The target is immunity protein Imm1 from Pseudonocardiaceae.

Target sequence: MALTAIYDLATGRSPVEVRTRAELDELVERVRALHVGSPVVVEFSVTGEEWSYPILYAGIGRERGFVQEHGHPVRATLGDPRAKGEVVYALATHATSVPADQEVPLEAVREILAAYLAGGGVIPPDHPRMQLVAASKDL

Starting minibinder: MTREEFKEKLEKSGFASPMSDENIEIMADIIYEVLVIDGAKNVEEAKKIFLKKGKKRFDMFSLRLAKKVFGSFMRPYFA

Predicted complex (target, then binder):
């Protein structure tokens, strides 16, 4: 089983495949080191599943990030519920806004991505850091 | 069924949650074309038509997401 990862125009044309935890860790560090003005979002999906959900979006900042699993239902990381407003991330060539209360320490993002990879493209349904969110057409 | 009814169903389904408003309009147009105008008879024919039309109307990243949304949305129409 492999994951497909995309985070810029080049990887959109030639997606990165991730098969092992070491490859995942290397990808996260590469994206974390990008200097694009905003932290970067990586789109993950299971390689070969072109016509079906889920899609996973992982925000990779220097100290913080987020995870959103899009499907039916939508889940996202649960951060500080007192955090207000939105944080801007770069998704390919454009900005996207994420609720500030979805940001978690980057180590939590790494752990969730590791669980996603180990689960064959599935985050455990009872994962303590993932909460159901209302579907939104502007996410 | 009208194009606007398909759009409403698409929005209420939750599958289009990561799509922009602009891309939802394009999705609704193509779904209507696939199901009503072209009259696809099965899911594989629907995918072929969708891909041909989508390549002209979506950028590369949007098309990848749109394919996943389309596949999920269309399942009950051909089950």
């Amino acid at each position: 089983m492999a994951l497909t990862a995309i985070y810029d125009l080049a990887t959109g044309r030639s997606p990165v495949e991730v098969r092992t935890r070491a490859e995942l860790d290397e990808l996260v560090e590469r994206v974390r080191a990008l200097h694009v003005g905003s932290p970067v979002v990586v789109e993950f999906s299971v390689t070969g599943e072109e016509w079906s959900y889920p899609i996973l979006y992982a925000g990779i900042g220097r100290e913080r990030g987020f995870v959103q699993e899009h499907g039916h239902p939508v889940r996202a990381t649960l951060g500080d519920p007192r955090a207000k407003g939105e944080v801007v991330y770069a998704l390919a060539t454009h900005a996207t806004s994420v609720p500030a209360d979805q940001e978690v320490p980057l180590e939590a993002v790494r752990e969730i991505l590791a669980a996603y990879l180990a689960g064959g493209g599935v985050i455990p349904p009872d994962h303590p850091r993932m909460q159901l969110v209302a579907a939104s057409k502007d996410l | 069924m009208t194009r606007e009814e398909f759009k409403e169903k698409l929005e209420k389904s939750g599958f289009a949650s990561p799509m922009s408003d602009e891309n939802i309009e394009i999705m609704a147009d193509i779904i209507y074309e696939v199901l009503v105008i072209d009259g696809a008879k099965n899911v594989e024919e629907a995918k072929k038509i969708f891909l041909k039309k989508g390549k002209k109307r979506f950028d590369m990243f949007s098309l990848r997401l749109a394919k996943k949304v389309f596949g999920s949305f269309m399942r009950p129409y051909f089950a």

Every structure here, and every gain, loss or tie, is a computational estimate rather than a measurement.

Q: What do you think: do the binder mutations S to T at position 20 and M to F at position 60 push predicted affinity up or down?

A: Neither direction, it seems. In a binder loop, S20 only grazes target K137, while T20 makes a backbone hydrogen bond with it. On helix 4, F60 keeps methionine's contact with target G12 but loses R13. The starting design stays.

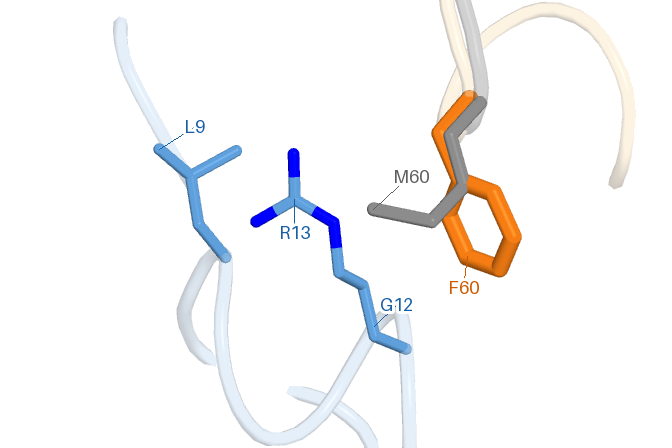
M to F at position 60, with the old side chain gray, the new one orange, and target L9, G12 and R13 blue. Dashes in these pictures mark polar contacts in a single prediction; a bond that most other predictions lack is treated as absent in the text.

Q: Is predicted binding better after P to N at position 18 and I to L at position 49, or not?

A: Not better; about the same. The binder's loop proline rests against target Y57 and H70, whereas asparagine gives up Y57 and hydrogen-bonds to H70, perhaps an even trade. Position 49, on helix 3, has no lasting target contact either way. Neither mutation is kept.

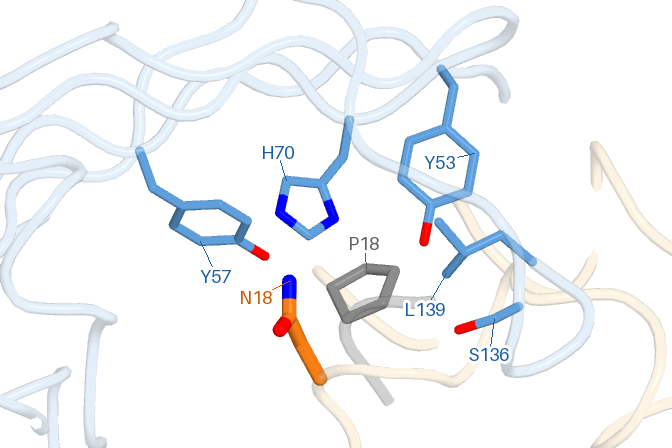
P to N at position 18, with target Y57 and H70.

Q: True or false: M to F at position 60 with S to A at position 72 strengthens modelled binding.

A: False; modelled binding is essentially unchanged, and we keep neither. Binder F60 lies against target L9 and G12 instead of G12 and R13. Farther along helix 4, serine skims target W51, S52 and Y53, and alanine skims only W51.

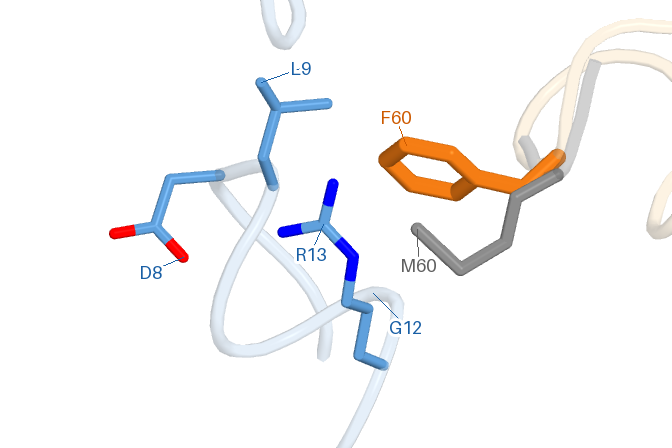
M to F at position 60, with target D8, L9, G12 and R13.

Q: True or false: E to K at position 11 with S to D at position 20 would boost predicted affinity.

A: False; predicted affinity stays level, so neither is adopted. Target K137 loses its salt bridges to binder E11 on helix 1 and D21 on helix 2, along with its faint contact with position 20. Those bridges appear dispensable here, possibly because exposed charges are well satisfied by water.

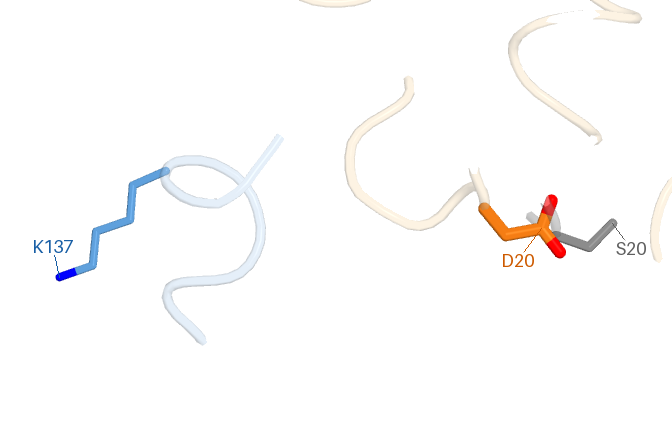
S to D at position 20, with target K137.

Q: Is the candidate with only M to F at position 60 expected to bind worse than the best design so far?

A: No, they're predicted to be comparable. The ring holds on to target G12 and lets go of R13, apparently offering nothing beyond what methionine does. We stay with the starting design.

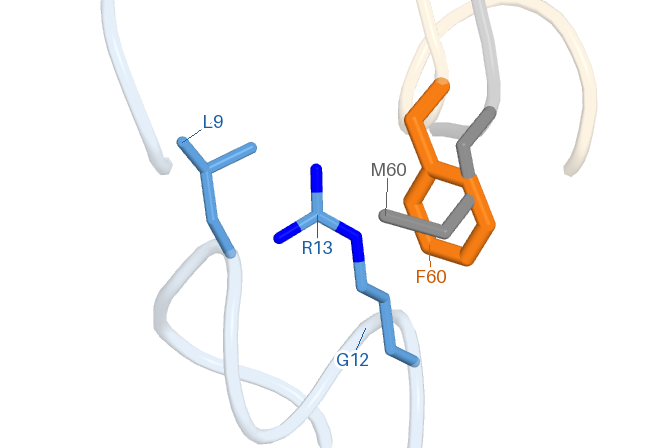
M to F at position 60, with target L9, G12 and R13.

Q: I'd welcome your opinion: does F to I at position 70 push computed affinity up or down?

A: Neither way, by this estimate. Both side chains reach from helix 4 to target W51, suggesting that a nonaromatic hydrophobic group serves as well. Binder P18 also gains a backbone hydrogen bond with target L139, to no net benefit. F70 stays.

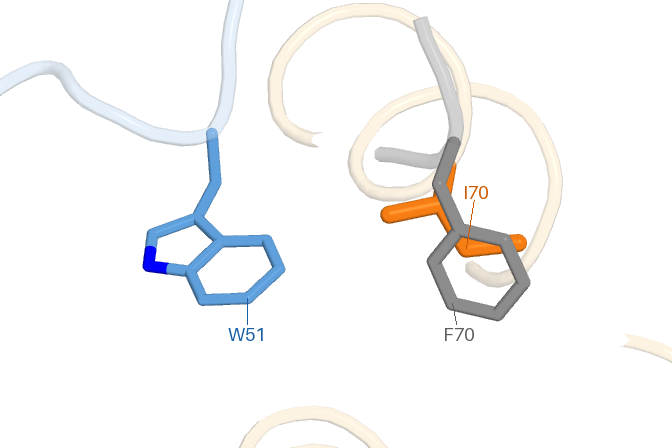
F to I at position 70, with target W51.

Q: Is modelled binding better after G to L at position 71, or not?

A: It is not; the prediction is worse. This helix 4 glycine hardly reaches target W51, while leucine packs against it. The added contact doesn't explain the loss, though the bulk may be awkward to accommodate. We keep glycine.

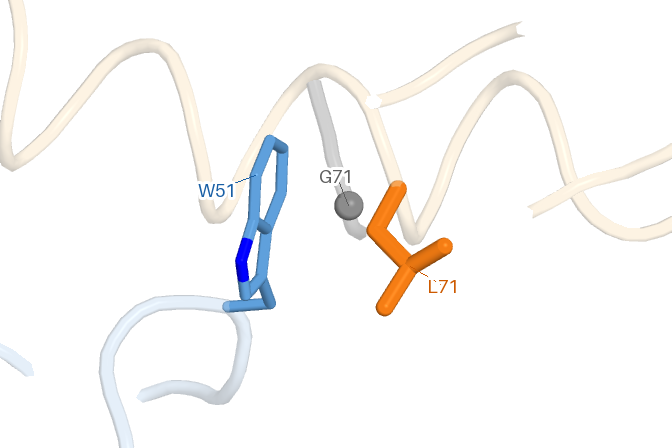
G to L at position 71, with target W51.

Q: True or false: P to Q at position 18 with M to I at position 19 strengthens predicted binding.

A: False; predicted binding gets weaker, and both are dropped. Binder Q18 retains proline's contacts with target Y57 and H70 and adds a hydrogen bond to Q68. Its loop neighbor I19 loses methionine's light touch on target K137 and D138. Either mutation could be responsible.

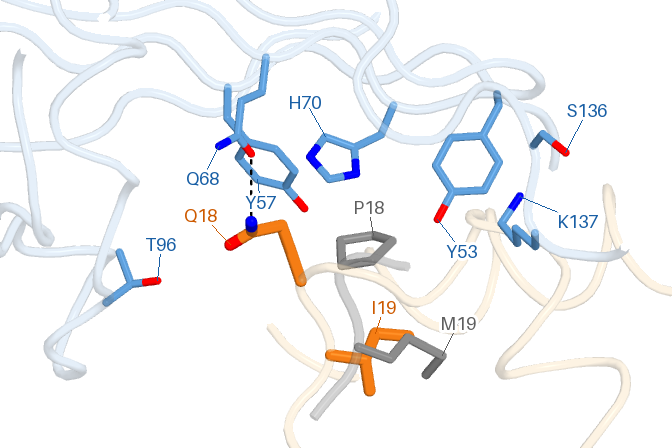
P to Q at position 18 and M to I at position 19, with target Y57, Q68, H70 and K137.

Q: True or false: S to T at position 20 with L to E at position 51 would boost computed affinity.

A: True, computed affinity goes up. On helix 3, L51 has no stable target contact, but E51 settles against target W51, plausibly using the carbon stretch of its side chain. Binder T20 brushes target L139 as well as K137. Neither mutation is tested alone, so we can't divide the credit. Both enter the best design so far.

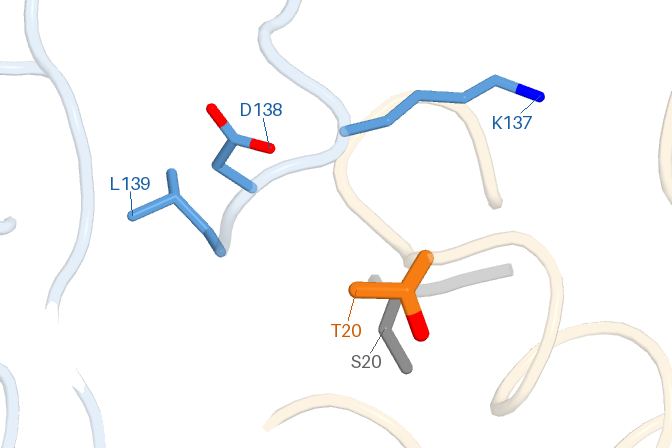
S to T at position 20, with target K137, D138 and L139.

Q: Is the candidate with P to W at position 18 and K to V at position 47 predicted to bind worse than the best design so far?

A: Yes, the prediction is far worse, and we discard it. Beforehand, binder P18 sits against target H70, and K47 on helix 3 against target W51. The candidate can't be placed reliably on the target, so its contacts are unknown. Tryptophan might crowd the loop, or valine might unsettle the helix.

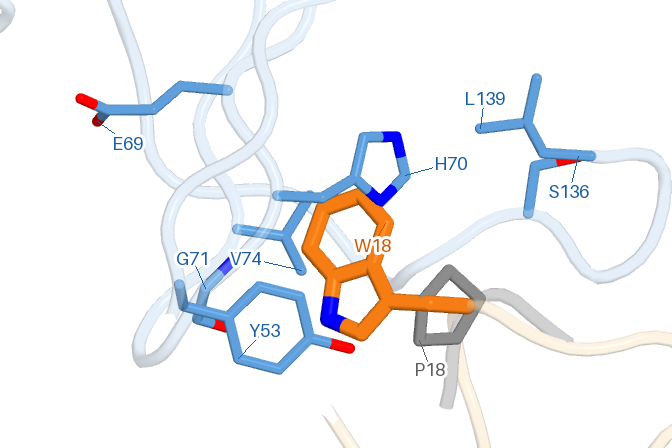
P to W at position 18, overlaid on the earlier design's pose, with target Y53, H70 and L139.

Q: Which way would you say F to V at position 15 and E to V at position 51 move predicted affinity?

A: Neither way, it seems. In the binder's loop, V15 preserves the backbone hydrogen bond to target Y53 but loses the ring's packing against Y53 and H72. Binder V69 also leaves target Y53. Binder V51 still meets target W51, hinting that packing matters more than charge there. Neither mutation carries forward.

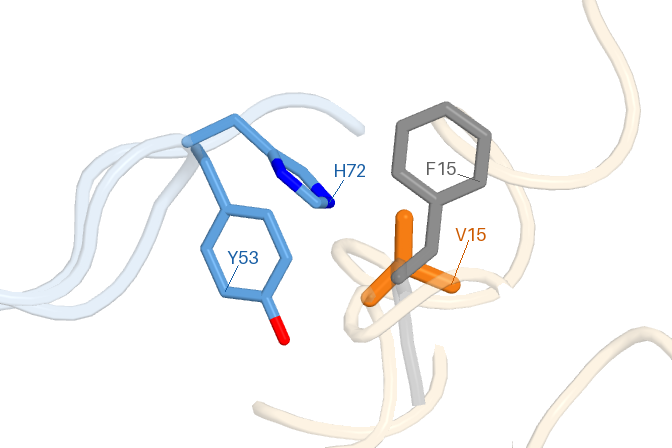
F to V at position 15, with target Y53 and H72.

Q: Is computed binding better after M to F at position 19 and K to R at position 67, or not?

A: No, it's computed to be worse, so both are set aside. Binder F19 loses methionine's slight contact with target K137. On helix 4, R67 still lies along target E50 and W51 but lacks lysine's salt bridge to E50. Binder E51 and V69 also come away from target W51 and Y53, respectively. Any of these losses may contribute.

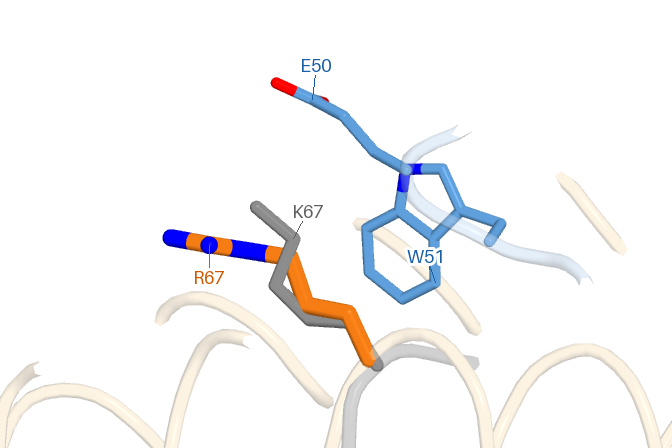
K to R at position 67, with target E50 and W51.

Q: True or false: S to Q at position 62 strengthens modelled binding.

A: True, modelled binding improves greatly. On helix 4, serine makes no consistent target contact, and glutamine only just reaches target H94. The larger change is in the binder's loop, where P18 gains backbone hydrogen bonds with target D138 and L139, and M19 with target K137. Glutamine may act indirectly, helping the loop settle against the target's tail. It joins the best design so far.

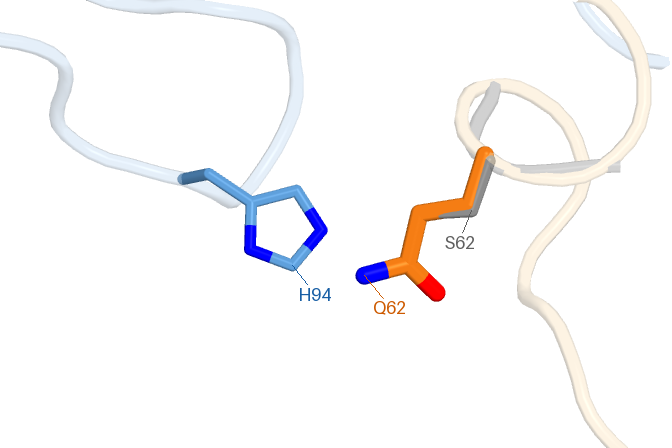
S to Q at position 62, with target H94.

Q: True or false: P to N at position 18 with M to F at position 60 would boost predicted affinity.

A: True, predicted affinity rises, and we keep both. Binder N18 retains the backbone bonds with target D138 and L139, adds a hydrogen bond to H70 and nestles against L139. Binder F60 keeps target G12 and R13 but loses L9. The contacts point toward asparagine, though it isn't tested alone. Both mutations appear in earlier ties, so the surrounding sequence may matter.

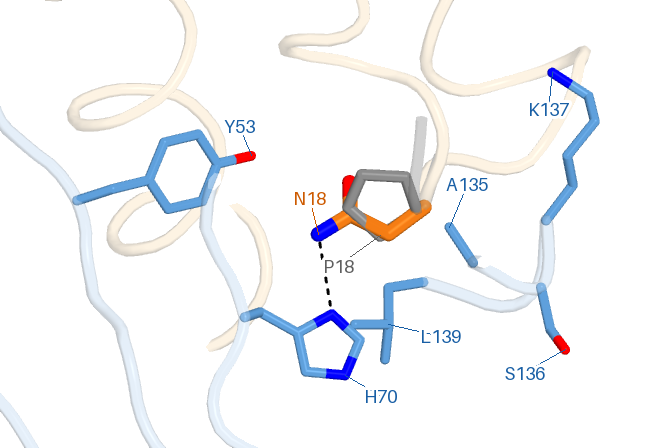
P to N at position 18, with target H70, K137 and L139.

Q: Is the candidate with K to I at position 47 and F to Y at position 61 expected to bind worse than the best design so far?

A: Yes, it is predicted to be much worse, and neither is kept. Binder I47 touches target W51 as lysine does. On helix 4, F61 sits among target I6, Y7, D8, E43, L91 and A92; tyrosine hydrogen-bonds to the I6 backbone but loses Y7 and D8. Binder M19 and R64 lose their hydrogen bonds to target K137 and T4, respectively, and binder F60 trades target R13 for L9. The hydroxyl may shift a snugly seated ring, but position 47 could also be to blame.

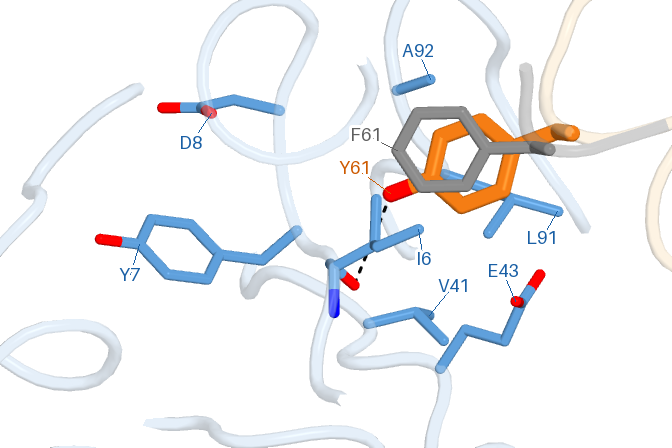
F to Y at position 61, with target I6, Y7, D8, E43, L91 and A92.

Q: In your view, does F to V at position 60 push computed affinity up or down?

A: Neither direction, apparently. The smaller valine keeps target G12 and gives up R13, suggesting that this spot accepts hydrophobic groups of varied size. F60 remains.

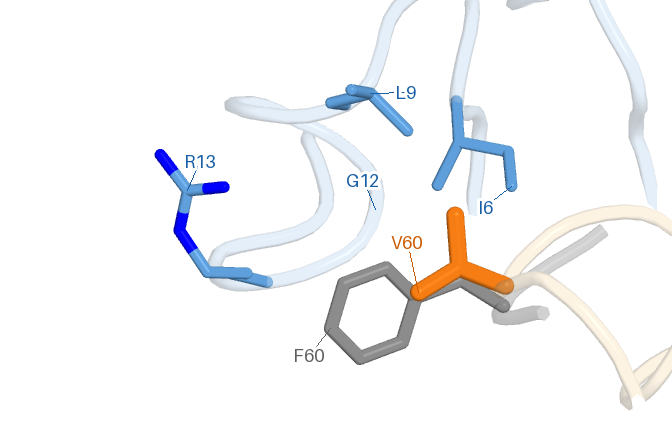
F to V at position 60, with target I6, L9, G12 and R13.

Q: Is predicted binding better after F to M at position 50, or not?

A: No, predicted binding is worse, and phenylalanine stays. Both side chains extend from helix 3 to target W51, but a rigid ring may fit tryptophan better than a flexible chain does. Binder R64 also loses its hydrogen bond to the backbone of target T4.

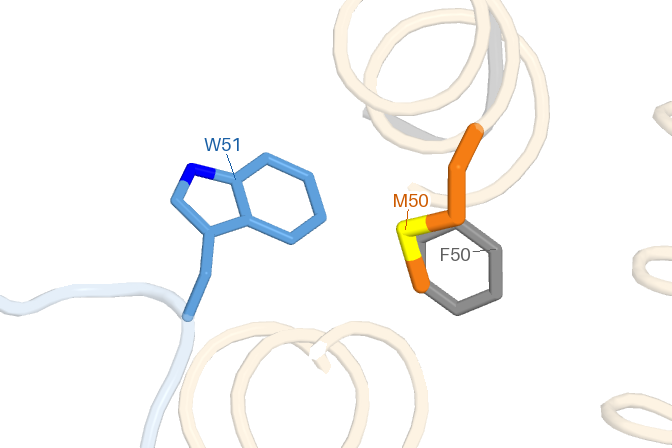
F to M at position 50, with target W51.

The best design overall carries P to N at position 18, S to T at position 20, L to E at position 51, M to F at position 60 and S to Q at position 62. It is predicted to bind far better than the start, with a confidently modelled interface.

Final sequence: MTREEFKEKLEKSGFASNMTDENIEIMADIIYEVLVIDGAKNVEEAKKIFEKKGKKRFDFFQLRLAKKVFGSFMRPYFA

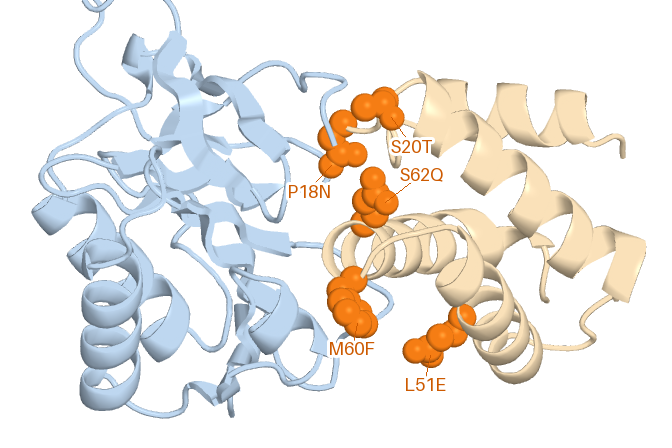
The final complex, with the target pale blue, the binder pale orange and the side chains that differ from the start as orange spheres.

So what does Imm1 want? The predictions favor a binder loop whose backbone, at positions 18 to 20, hydrogen-bonds to the target's tail from K137 to L139, with a small polar asparagine at 18 reaching target H70. They strongly favor glutamine at binder position 62, the only mutation to give a gain by itself.

Around target W51, the favored binder gathers an aromatic F50, a hydrophobic residue at 70 and the long side chains of K47, E51 and K67, the last also pairing with target E50. Binder F61 lies against target I6, L91 and A92, and positively charged binder R64 pairs with target E43. Binder L65, K68 and V69 cover target Y53, though they, like R64, are never varied. Binder position 60 tolerates several hydrophobic side chains.

The predictions disfavor leucine at 71 and methionine at 50. They also disfavor these pairs, whose members can't be judged separately: Q18 with I19, F19 with R67, and especially W18 with V47 and I47 with Y61.